# Reading an antibody interface with a RelE family toxin

Target, a type II toxin-antitoxin system RelE family toxin from Sutterellaceae: MATPVYQVSFSPEFEEKFNSLPVDIQAAAGKAIQKLLQGLHTSIRLHRYASVQPPYWVFDALSNHSYQISCRREENTFTLLDIGTHKQIEKRSRK

Starting binder, an antibody Fv: VH: EVQLVQSGAEVKKPGASVKVSCKASGYDLALYYHHWVRQAPGQGLEWIGYILPVFDLITYARKFQGRVTMTADTSTSTVYMELSSLRSEDTAVYYCARSRRSSSSYFDYWGQGTLVTVSS VL: DVQVTQSPSSLSASVGDRVTITCRSSQSISESDYKNSLSWYLHKPGKAPQLLIYEVSNRASGVPDRFSGSGSGTDFTLTISSLQPEDFATYYCQQEYLHTYTFGQGTKVEIK

Folding the sequences together gives this model.
Amino acid sequence: MATPVYQVSFSPEFEEKFNSLPVDIQAAAGKAIQKLLQGLHTSIRLHRYASVQPPYWVFDALSNHSYQISCRREENTFTLLDIGTHKQIEKRSRK
Amino acid sequence: EVQLVQSGAEVKKPGASVKVSCKASGYDLALYYHHWVRQAPGQGLEWIGYILPVFDLITYARKFQGRVTMTADTSTSTVYMELSSLRSEDTAVYYCARSRRSSSSYFDYWGQGTLVTVSS
Amino acid sequence: DVQVTQSPSSLSASVGDRVTITCRSSQSISESDYKNSLSWYLHKPGKAPQLLIYEVSNRASGVPDRFSGSGSGTDFTLTISSLQPEDFATYYCQQEYLHTYTFGQGTKVEIK
Repeated sequence: MATPVYQVSFSPEFEEKFNSLPVDIQAAAGKAIQKLLQGLHTSIRLHRYASVQPPYWVFDALSNHSYQISCRREENTFTLLDIGTHKQIEKRSRK
Repeated sequence: EVQLVQSGAEVKKPGASVKVSCKASGYDLALYYHHWVRQAPGQGLEWIGYILPVFDLITYARKFQGRVTMTADTSTSTVYMELSSLRSEDTAVYYCARSRRSSSSYFDYWGQGTLVTVSS
Repeated sequence: DVQVTQSPSSLSASVGDRVTITCRSSQSISESDYKNSLSWYLHKPGKAPQLLIYEVSNRASGVPDRFSGSGSGTDFTLTISSLQPEDFATYYCQQEYLHTYTFGQGTKVEIK
């Protein structure tokens, strides 16, 4: 059985938001992305959020759950879409 | 202003390893994908893998799994590719190349190339 | 893995000729995340490859307007509208799919 190999792509929108965040939040998000790629998905609470259309995947950027990263998932590849508080991500996902 | 400058030509015997360097200037090396691509004599371009240092993200082409190691040293703005258990068919010009995180499907800047010759 | 096949493998042409090179991918680009993941490079002996076209149809900075790219689905085309002496080279298409990068086998454009 092959071990899953996870991959990540970065949307322009994610890059804009990420680069505007304080350095300590950027560092924590970097660690969360590393855990995503290591398959430690339970520890970052990776889950599908289907209460909006289109549905998206989301995981914690901070362990206190205050910042999240939203993504689109295709097989083992994640496209990072947004980073922010739960309210910010949900609001921007509705347009 | 963006430049990628590679180490000089290498001559190796079969079974040895080679480590090629690629020094970046004009940008923060940690924030970009750095790819390695080779061309054997009379052959086309072949992708080997990439490293994205800021997230310690590394991907190798299936063909090179187990023989290639890519590393980065952000303090010297340099990426490395080491290829082990060399064979004569590994004789090639090795290129480093860069891609952007949000537009990672293509290579916008390339190094000048490093000839690696494997012969007994 | 994605296969990318170029045609022709080589061609002979004169300065001023219109040249067309095609690239066919085994993976359709109709999927939204990968629609624009096809690029073209020029490569001369002793030089680094040079990006010509990215995301199917966008010219890279400094690339003359005689180079154009088009295509969709699995079929893509590089066109050189009026071949110049500096355009005799080998051309490669390249596709990215799920973080795997694949080059076509190349098309050598030679002086007739």

The site combines strand and helix. Target residues Gln7 to Phe10 form a strand that offers backbone hydrogen bonds, with Glu74 on another strand nearby. Target Phe10 and the helical residues Phe18, Gly30, Ile33 and Leu37 make a largely nonpolar patch, bordered by Glu15, Asn19, Gln26 and Gln34.

Binder residues are marked HC for the heavy chain or LC for the light chain, and are numbered sequentially along each chain, not by an antibody scheme. Each variant is compared with the baseline, the best design so far. Every structure and binding outcome described here is computed, not measured.

## HC CDR2 and the light chain loops

Q: HC Asp56 only grazes target Gln34. Assume HC p.Asp56Ile is introduced. Is binding predicted to drop?

A: Yes, it is predicted to drop, and the baseline stays. The variant cannot be placed reliably on the target, so there are no new contacts to explain the loss.

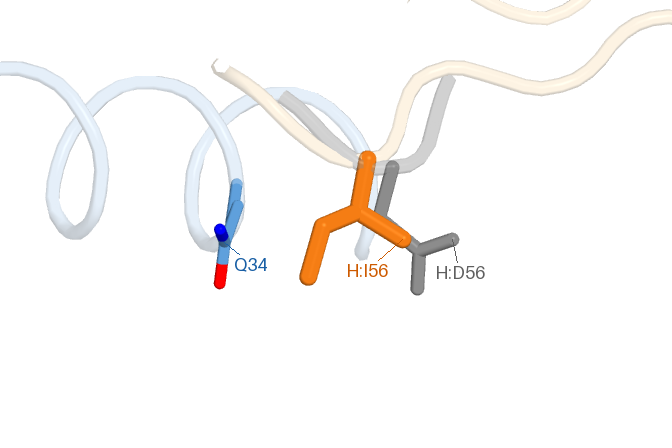
HC p.Asp56Ile beside target Gln34, with the old side chain gray, the new one orange and target residues blue, as in all the close-ups. These views use one predicted model apiece and draw its polar contacts as dashes; some don't hold up in repeat predictions, and the text doesn't count them.

Q: LC Tyr34 rests against target Glu74 and hydrogen bonds to it. Is LC p.Tyr34Asp positive, negative or null for affinity?

A: Null, by prediction, so the change is set aside. Aspartate makes no lasting contact with the target, which suggests that the tyrosine's interactions contribute little.

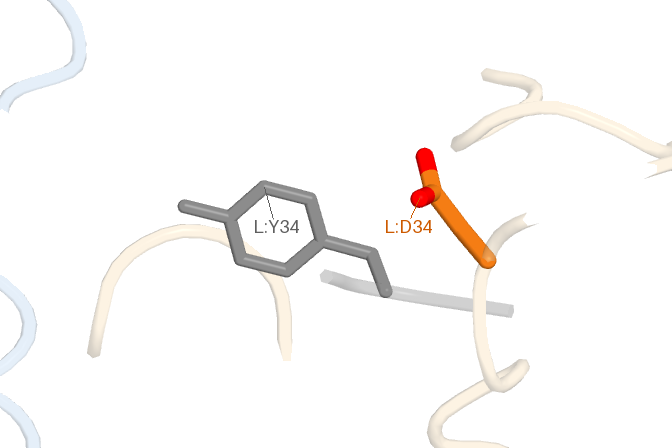
LC p.Tyr34Asp, with the old binder laid onto the new pose and no target residue near enough to draw.

Q: LC Tyr34 contacts target Glu74, while LC Leu98 lies against target Thr77 and bonds through its backbone to target Gln7. Does LC p.Tyr34Arg + LC p.Leu98Ser weaken or strengthen the grip?

A: Neither: the modelled grip is essentially unchanged, and the baseline stands. Arginine finds no steady partner, despite a charge that could suit target Glu74. Serine keeps the backbone bond and adds another hydrogen bond to target Gln7, perhaps offsetting the lost packing.

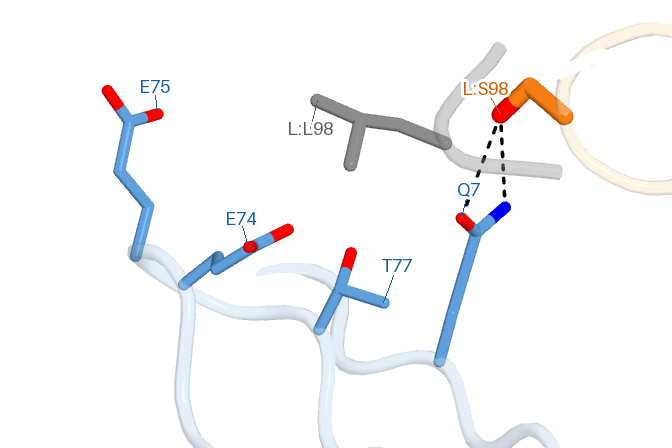
LC p.Leu98Ser with target Gln7, Glu74, Glu75 and Thr77.

Q: HC Leu52 sits against target Phe10. LC His99 touches target Gln7 and hydrogen bonds to the target's Ser9 and Val8 backbone. With HC p.Leu52Phe + LC p.His99Thr, is binding predicted to fall?

A: Yes, it is predicted to fall steeply, and neither change is kept. No dependable pose emerges. The larger ring may crowd target Phe10, or threonine may be too short to reach the strand, but the pair does not separate these possibilities.

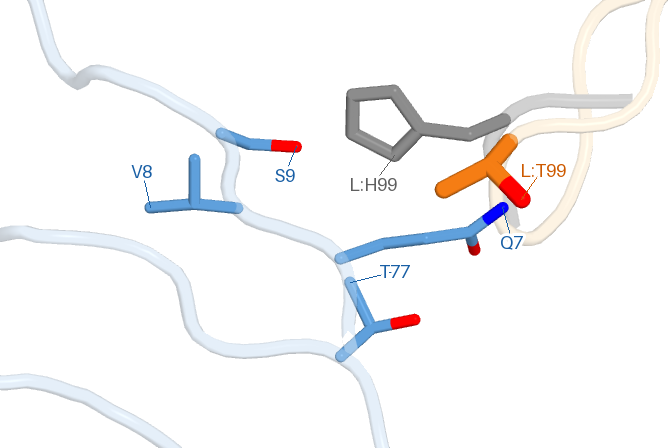
LC p.His99Thr, laid onto the earlier design's pose, with target Gln7, Val8, Ser9 and Thr77.

## The CDR1 loops and the surface around target Phe10

Q: HC Leu31 has no stable target contact, and HC Leu57 leans on target Leu37. How does HC p.Leu31Lys + HC p.Leu57Ile rate for affinity: positive, negative or null?

A: Strongly positive, by prediction, and both changes enter the baseline. Isoleucine still meets target Leu37, and lysine has no regular partner in this pose. The contacts do not explain the gain, and this variant alone cannot assign it to either change.

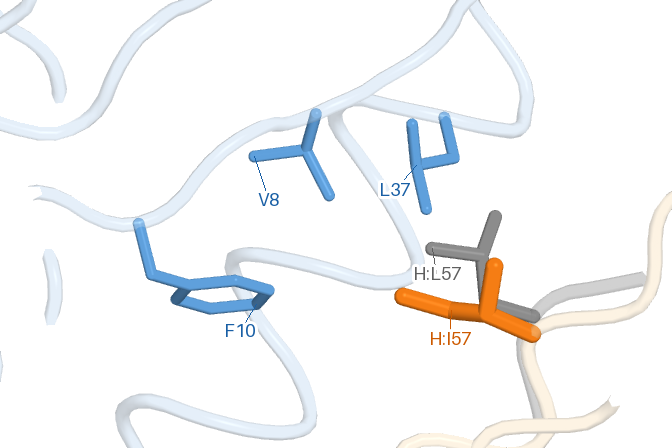
HC p.Leu57Ile with target Val8, Phe10 and Leu37.

Q: LC Asp33, in CDR1, makes no consistent contact with the target. Would LC p.Asp33Tyr loosen or tighten the binder's hold?

A: It is predicted to tighten it, and the change is carried forward. Tyrosine also lacks a steady contact at this stage. Removing a negative charge from a loop near target Glu74 might help, although the contacts offer no direct explanation.

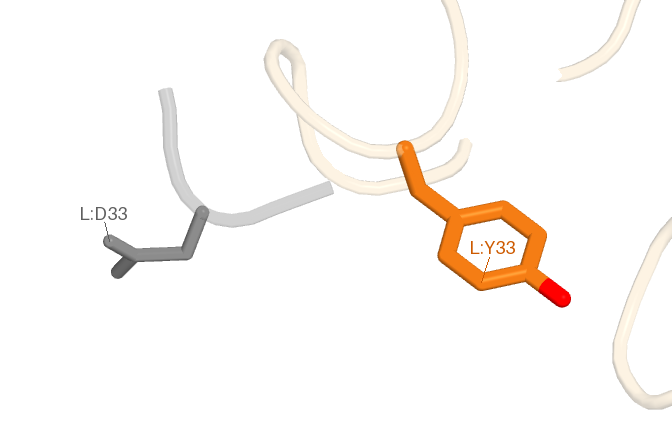
LC p.Asp33Tyr, with the old binder overlaid on the new pose and no target residue within drawing range.

Q: HC Arg101, in CDR3, lies against target Phe10 and Glu15, forming a salt bridge with the latter. Suppose HC p.Arg101Met is made. Is binding predicted to drop?

A: No, it is predicted to rise greatly, and methionine joins the baseline. It touches the same target residues without the salt bridge, and the pose shifts. HC Lys31 now meets target Phe18 and hydrogen bonds to target Asn19 and Gln26. Meanwhile, LC Tyr97 loses a hydrogen bond to target Glu74, and LC Leu98 leaves target Glu74 and Thr77. A flexible, uncharged side chain probably suits the edge of the nonpolar patch and lets the heavy chain settle against the helices.

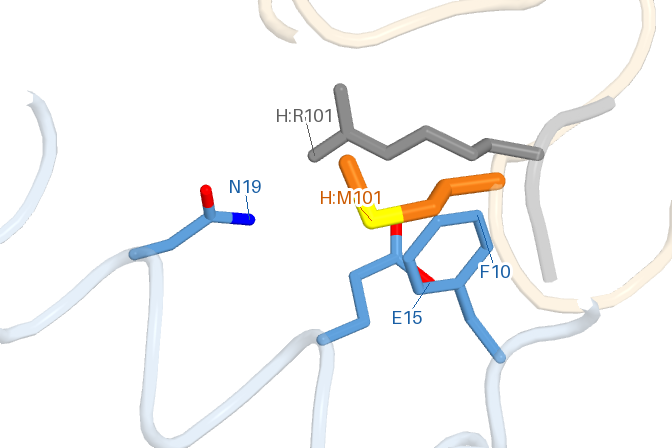
HC p.Arg101Met with target Phe10, Glu15 and Asn19.

Q: HC Phe55 nestles among target Phe10, Phe18, Gly30 and Ile33, with a backbone hydrogen bond to target Gln34. LC Tyr34 now has no steady contact. Is HC p.Phe55Asn + LC p.Tyr34Ile positive, negative or null for affinity?

A: Negative, as computed, so the baseline holds. Asparagine retains only the backbone bond, and isoleucine does not engage the target. Lost aromatic packing is the likelier cause, though the changes are not separated here.

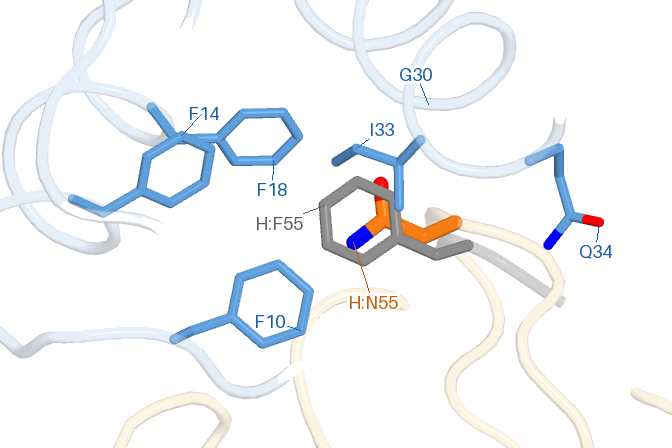
HC p.Phe55Asn with target Phe10, Phe14, Phe18, Gly30, Ile33 and Gln34.

Q: HC Ile57 touches target Leu37. Does restoring leucine through HC p.Ile57Leu weaken or strengthen the grip?

A: Neither, in the prediction, and isoleucine stays. Leucine reaches target Phe10 as well as Leu37, yet either aliphatic shape seems adequate. This points to HC Lys31 as the source of the earlier paired gain, with the caution that the pose has since moved.

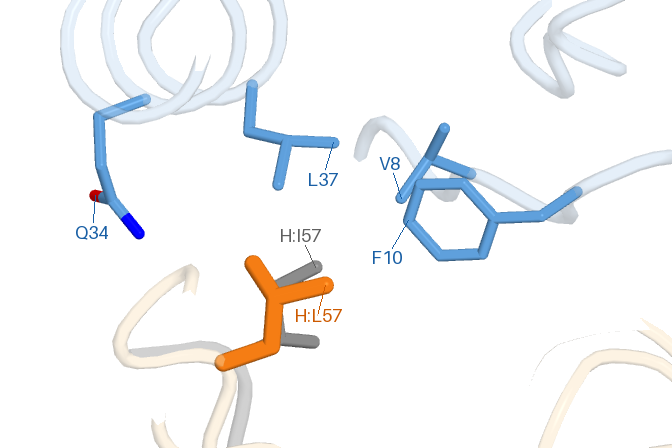
HC p.Ile57Leu with target Val8, Phe10, Gln34 and Leu37.

## HC CDR3 and target Glu15

Q: HC Arg100 forms a salt bridge with target Glu15. If HC p.Arg100Ile is introduced, is binding predicted to decline?

A: No, it is predicted to stay level, and arginine remains. Isoleucine merely brushes target Glu15. The salt bridge seems to add little overall, plausibly because pairing charges also costs them favorable contact with water.

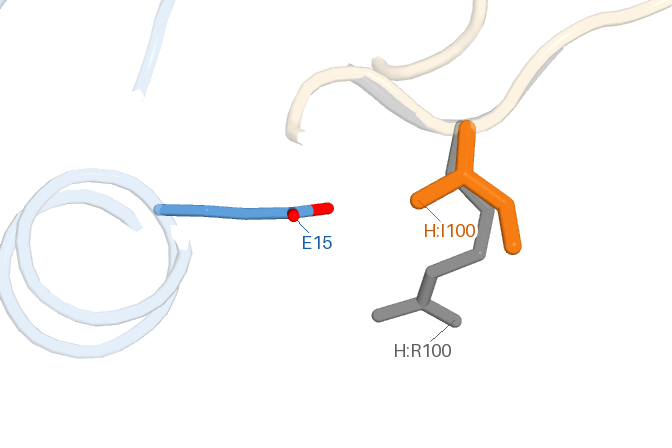
HC p.Arg100Ile beside target Glu15.

Q: HC Arg100 pairs with target Glu15, and HC Met101 rests on target Phe10 and Glu15. Would you rate HC p.Arg100His + HC p.Met101Tyr positive, negative or null for affinity?

A: Strongly negative, by prediction, and the pair is dropped. Histidine hydrogen bonds to target Glu15, and tyrosine keeps methionine's partners. However, HC Lys31 loses target Phe18 and Gln26, and HC Tyr33 loses its packing against target Phe10. Since HC position 100 tolerates isoleucine, the rigid ring at 101 may be what disturbs the fit, but histidine could contribute.

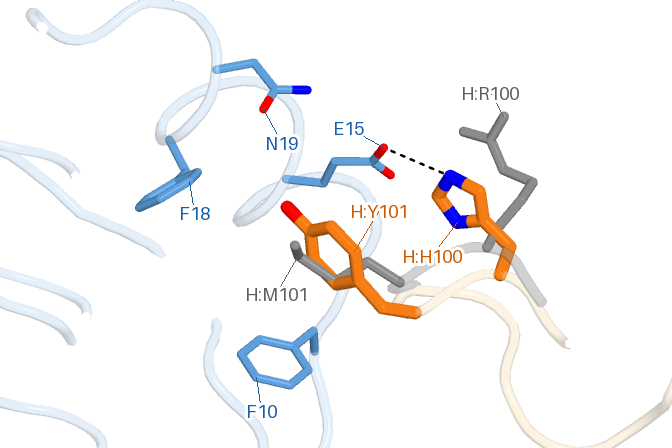
HC p.Arg100His + HC p.Met101Tyr with target Phe10, Glu15, Phe18 and Asn19.

## The polar borders of the site

Q: LC Tyr34 has no persistent target contact in the baseline. Does LC p.Tyr34Phe make the hold weaker or stronger?

A: Neither: the expected hold is about the same, and the change is not adopted. Phenylalanine is likewise unengaged, consistent with a hydroxyl group that has no important role at this interface.

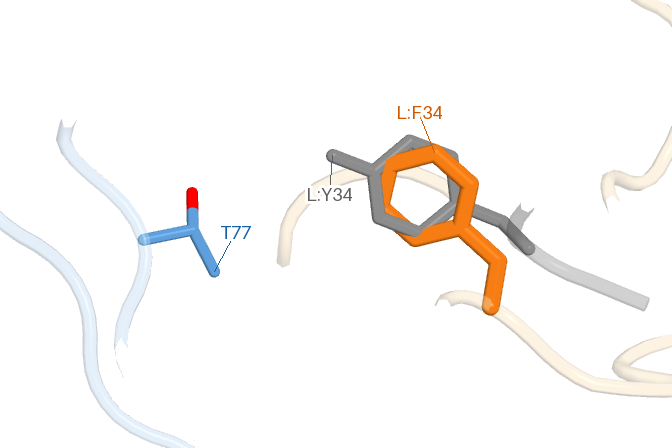
LC p.Tyr34Phe near target Thr77.

Q: HC Lys31 lies along target Phe18 and hydrogen bonds to target Asn19 and Gln26. Assume HC p.Lys31Asn is made. Is binding predicted to drop?

A: Yes, a drop is predicted, so lysine is retained. Asparagine just skims target Asn19. Reach probably matters: lysine can lay its carbon chain against a ring and still deliver its amino group to polar partners, whereas asparagine is much shorter.

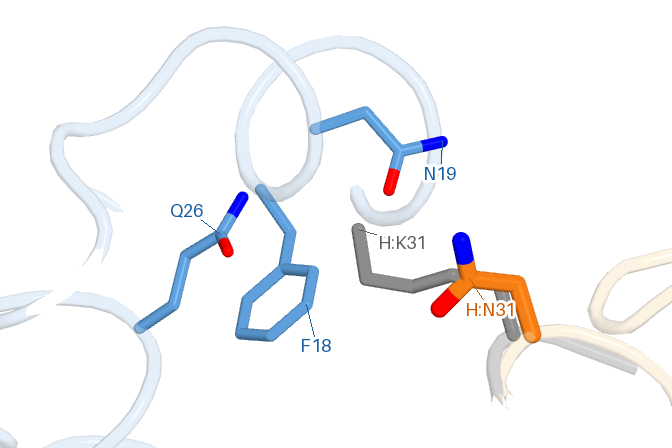
HC p.Lys31Asn with target Phe18, Asn19 and Gln26.

Q: HC Asp56 now hydrogen bonds through its backbone to target Gln34. Is HC p.Asp56Gly positive, negative or null for affinity?

A: Null, as modelled, leaving the baseline in place. Glycine has only a glancing contact with target Gln34, and HC Tyr33 comes away from target Phe10. Neither the acidic side chain nor these interactions appear essential.

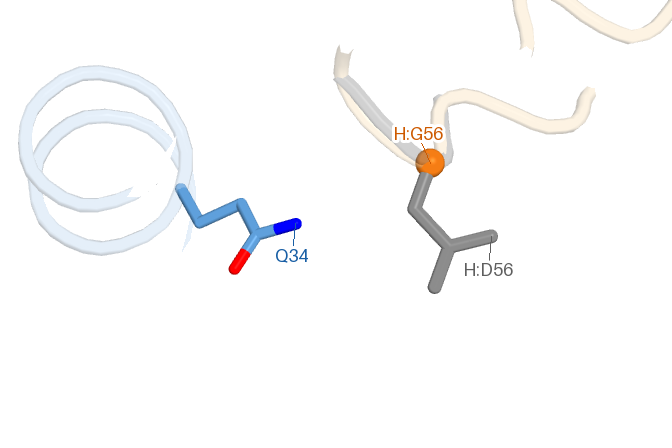
HC p.Asp56Gly beside target Gln34.

Q: Starting from the same backbone bond between HC Asp56 and target Gln34, does HC p.Asp56Leu weaken or strengthen the grip?

A: The predicted grip hardly moves, and aspartate stays. Leucine only grazes target Gln34, but a nonpolar side chain is evidently tolerated. The earlier loss with isoleucine may reflect its branching close to the backbone, or the different baseline in which it is tested.

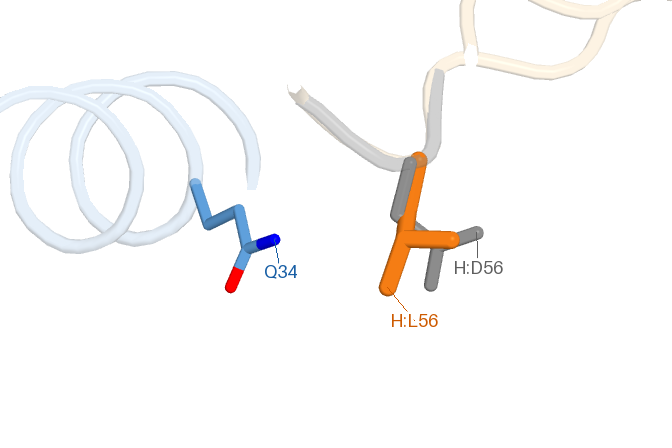
HC p.Asp56Leu beside target Gln34.

## The nonpolar patch and the adjoining strand

Q: HC Phe55 contacts target Phe10, Phe18, Gly30 and Ile33, and its backbone bonds to target Gln34. With HC p.Phe55Asn alone, is binding predicted to fall?

A: Yes, it is predicted to fall, and phenylalanine is kept. Asparagine preserves the backbone bond and the contact with target Gly30, while HC Met101 gains contact with target Phe18. A small polar amide apparently cannot replace a ring that spans the patch, even with this help.

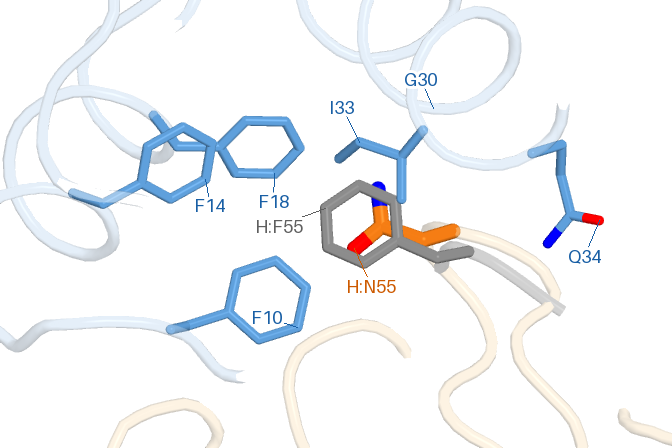
HC p.Phe55Asn among target Phe10, Phe14, Phe18, Gly30, Ile33 and Gln34.

Q: HC Phe55 covers that patch, and HC Met101 touches target Phe10 and Glu15. How does HC p.Phe55Asn + HC p.Met101Arg rate for affinity: positive, negative or null?

A: Strongly negative, in the prediction, so the baseline is unchanged. No reliable pose is available to inspect. Each residue is already disfavored in a separate comparison, and together they probably remove too much nonpolar cover from target Phe10.

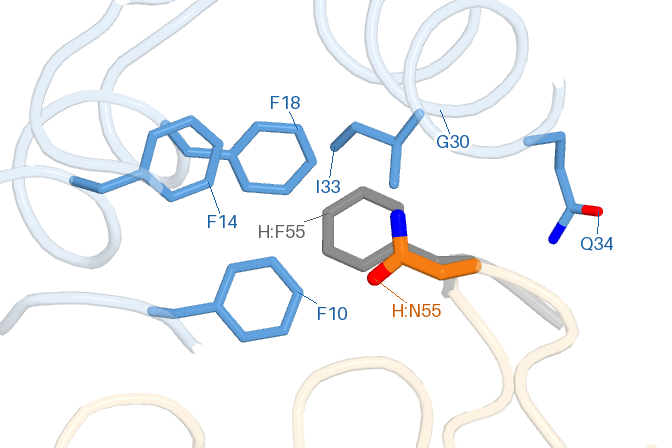
HC p.Phe55Asn, laid onto the earlier design's pose, with target Phe10, Phe14, Phe18, Gly30, Ile33 and Gln34.

Q: LC His99 rests on target Gln7 and hydrogen bonds to the target's Val8 backbone and Ser9. Would LC p.His99Phe loosen or tighten the hold?

A: Neither: the computed hold is much the same, and histidine remains. Phenylalanine lies against target Gln7, Val8, Ser9 and Thr77. Histidine's hydrogen bonds disappear, as do the backbone bonds from HC Asp56 to target Gln34 and from LC Leu98 to target Gln7. Broader packing may compensate for them.

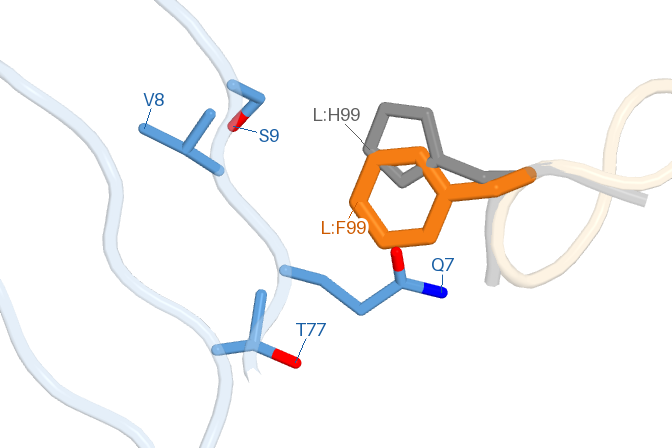
LC p.His99Phe with target Gln7, Val8, Ser9 and Thr77.

## The whole interface

The best design overall carries HC p.Leu31Lys + HC p.Leu57Ile + HC p.Arg101Met + LC p.Asp33Tyr. It is predicted to bind far better than the start, and its interface is modelled with confidence. In this complex, LC Tyr33 lies against target Arg72 and Glu74 and hydrogen bonds to the latter.

Final binder: VH: EVQLVQSGAEVKKPGASVKVSCKASGYDLAKYYHHWVRQAPGQGLEWIGYILPVFDIITYARKFQGRVTMTADTSTSTVYMELSSLRSEDTAVYYCARSRMSSSSYFDYWGQGTLVTVSS VL: DVQVTQSPSSLSASVGDRVTITCRSSQSISESYYKNSLSWYLHKPGKAPQLLIYEVSNRASGVPDRFSGSGSGTDFTLTISSLQPEDFATYYCQQEYLHTYTFGQGTKVEIK

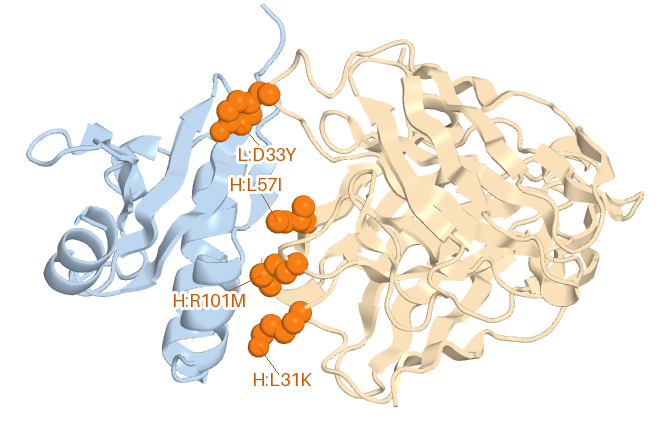
The whole final complex, with the target pale blue, the binder pale orange and side chains that differ from the start as orange spheres.

Against this target, the predictions favor nonpolar cover around its Phe10 and Phe18: an aromatic ring at HC 55, flexible methionine at HC 101, and leucine or isoleucine at HC 57, alongside HC Tyr33, Leu52 and Val54. At the border, they favor a long hydrogen bond donor such as lysine at HC 31, reaching target Asn19 and Gln26, and tyrosine over aspartate at LC 33. Either histidine or phenylalanine at LC 99 suits the target's strand, while LC 34 and HC 100 leave room for variation.

The predictions argue against asparagine at HC 31 or 55, and against arginine at HC 101 despite its salt bridge. HC 56 accepts glycine or leucine, but isoleucine warrants caution. HC Phe52 with LC Thr99, and HC His100 with HC Tyr101, are combinations to avoid, although the share of each residue is unresolved.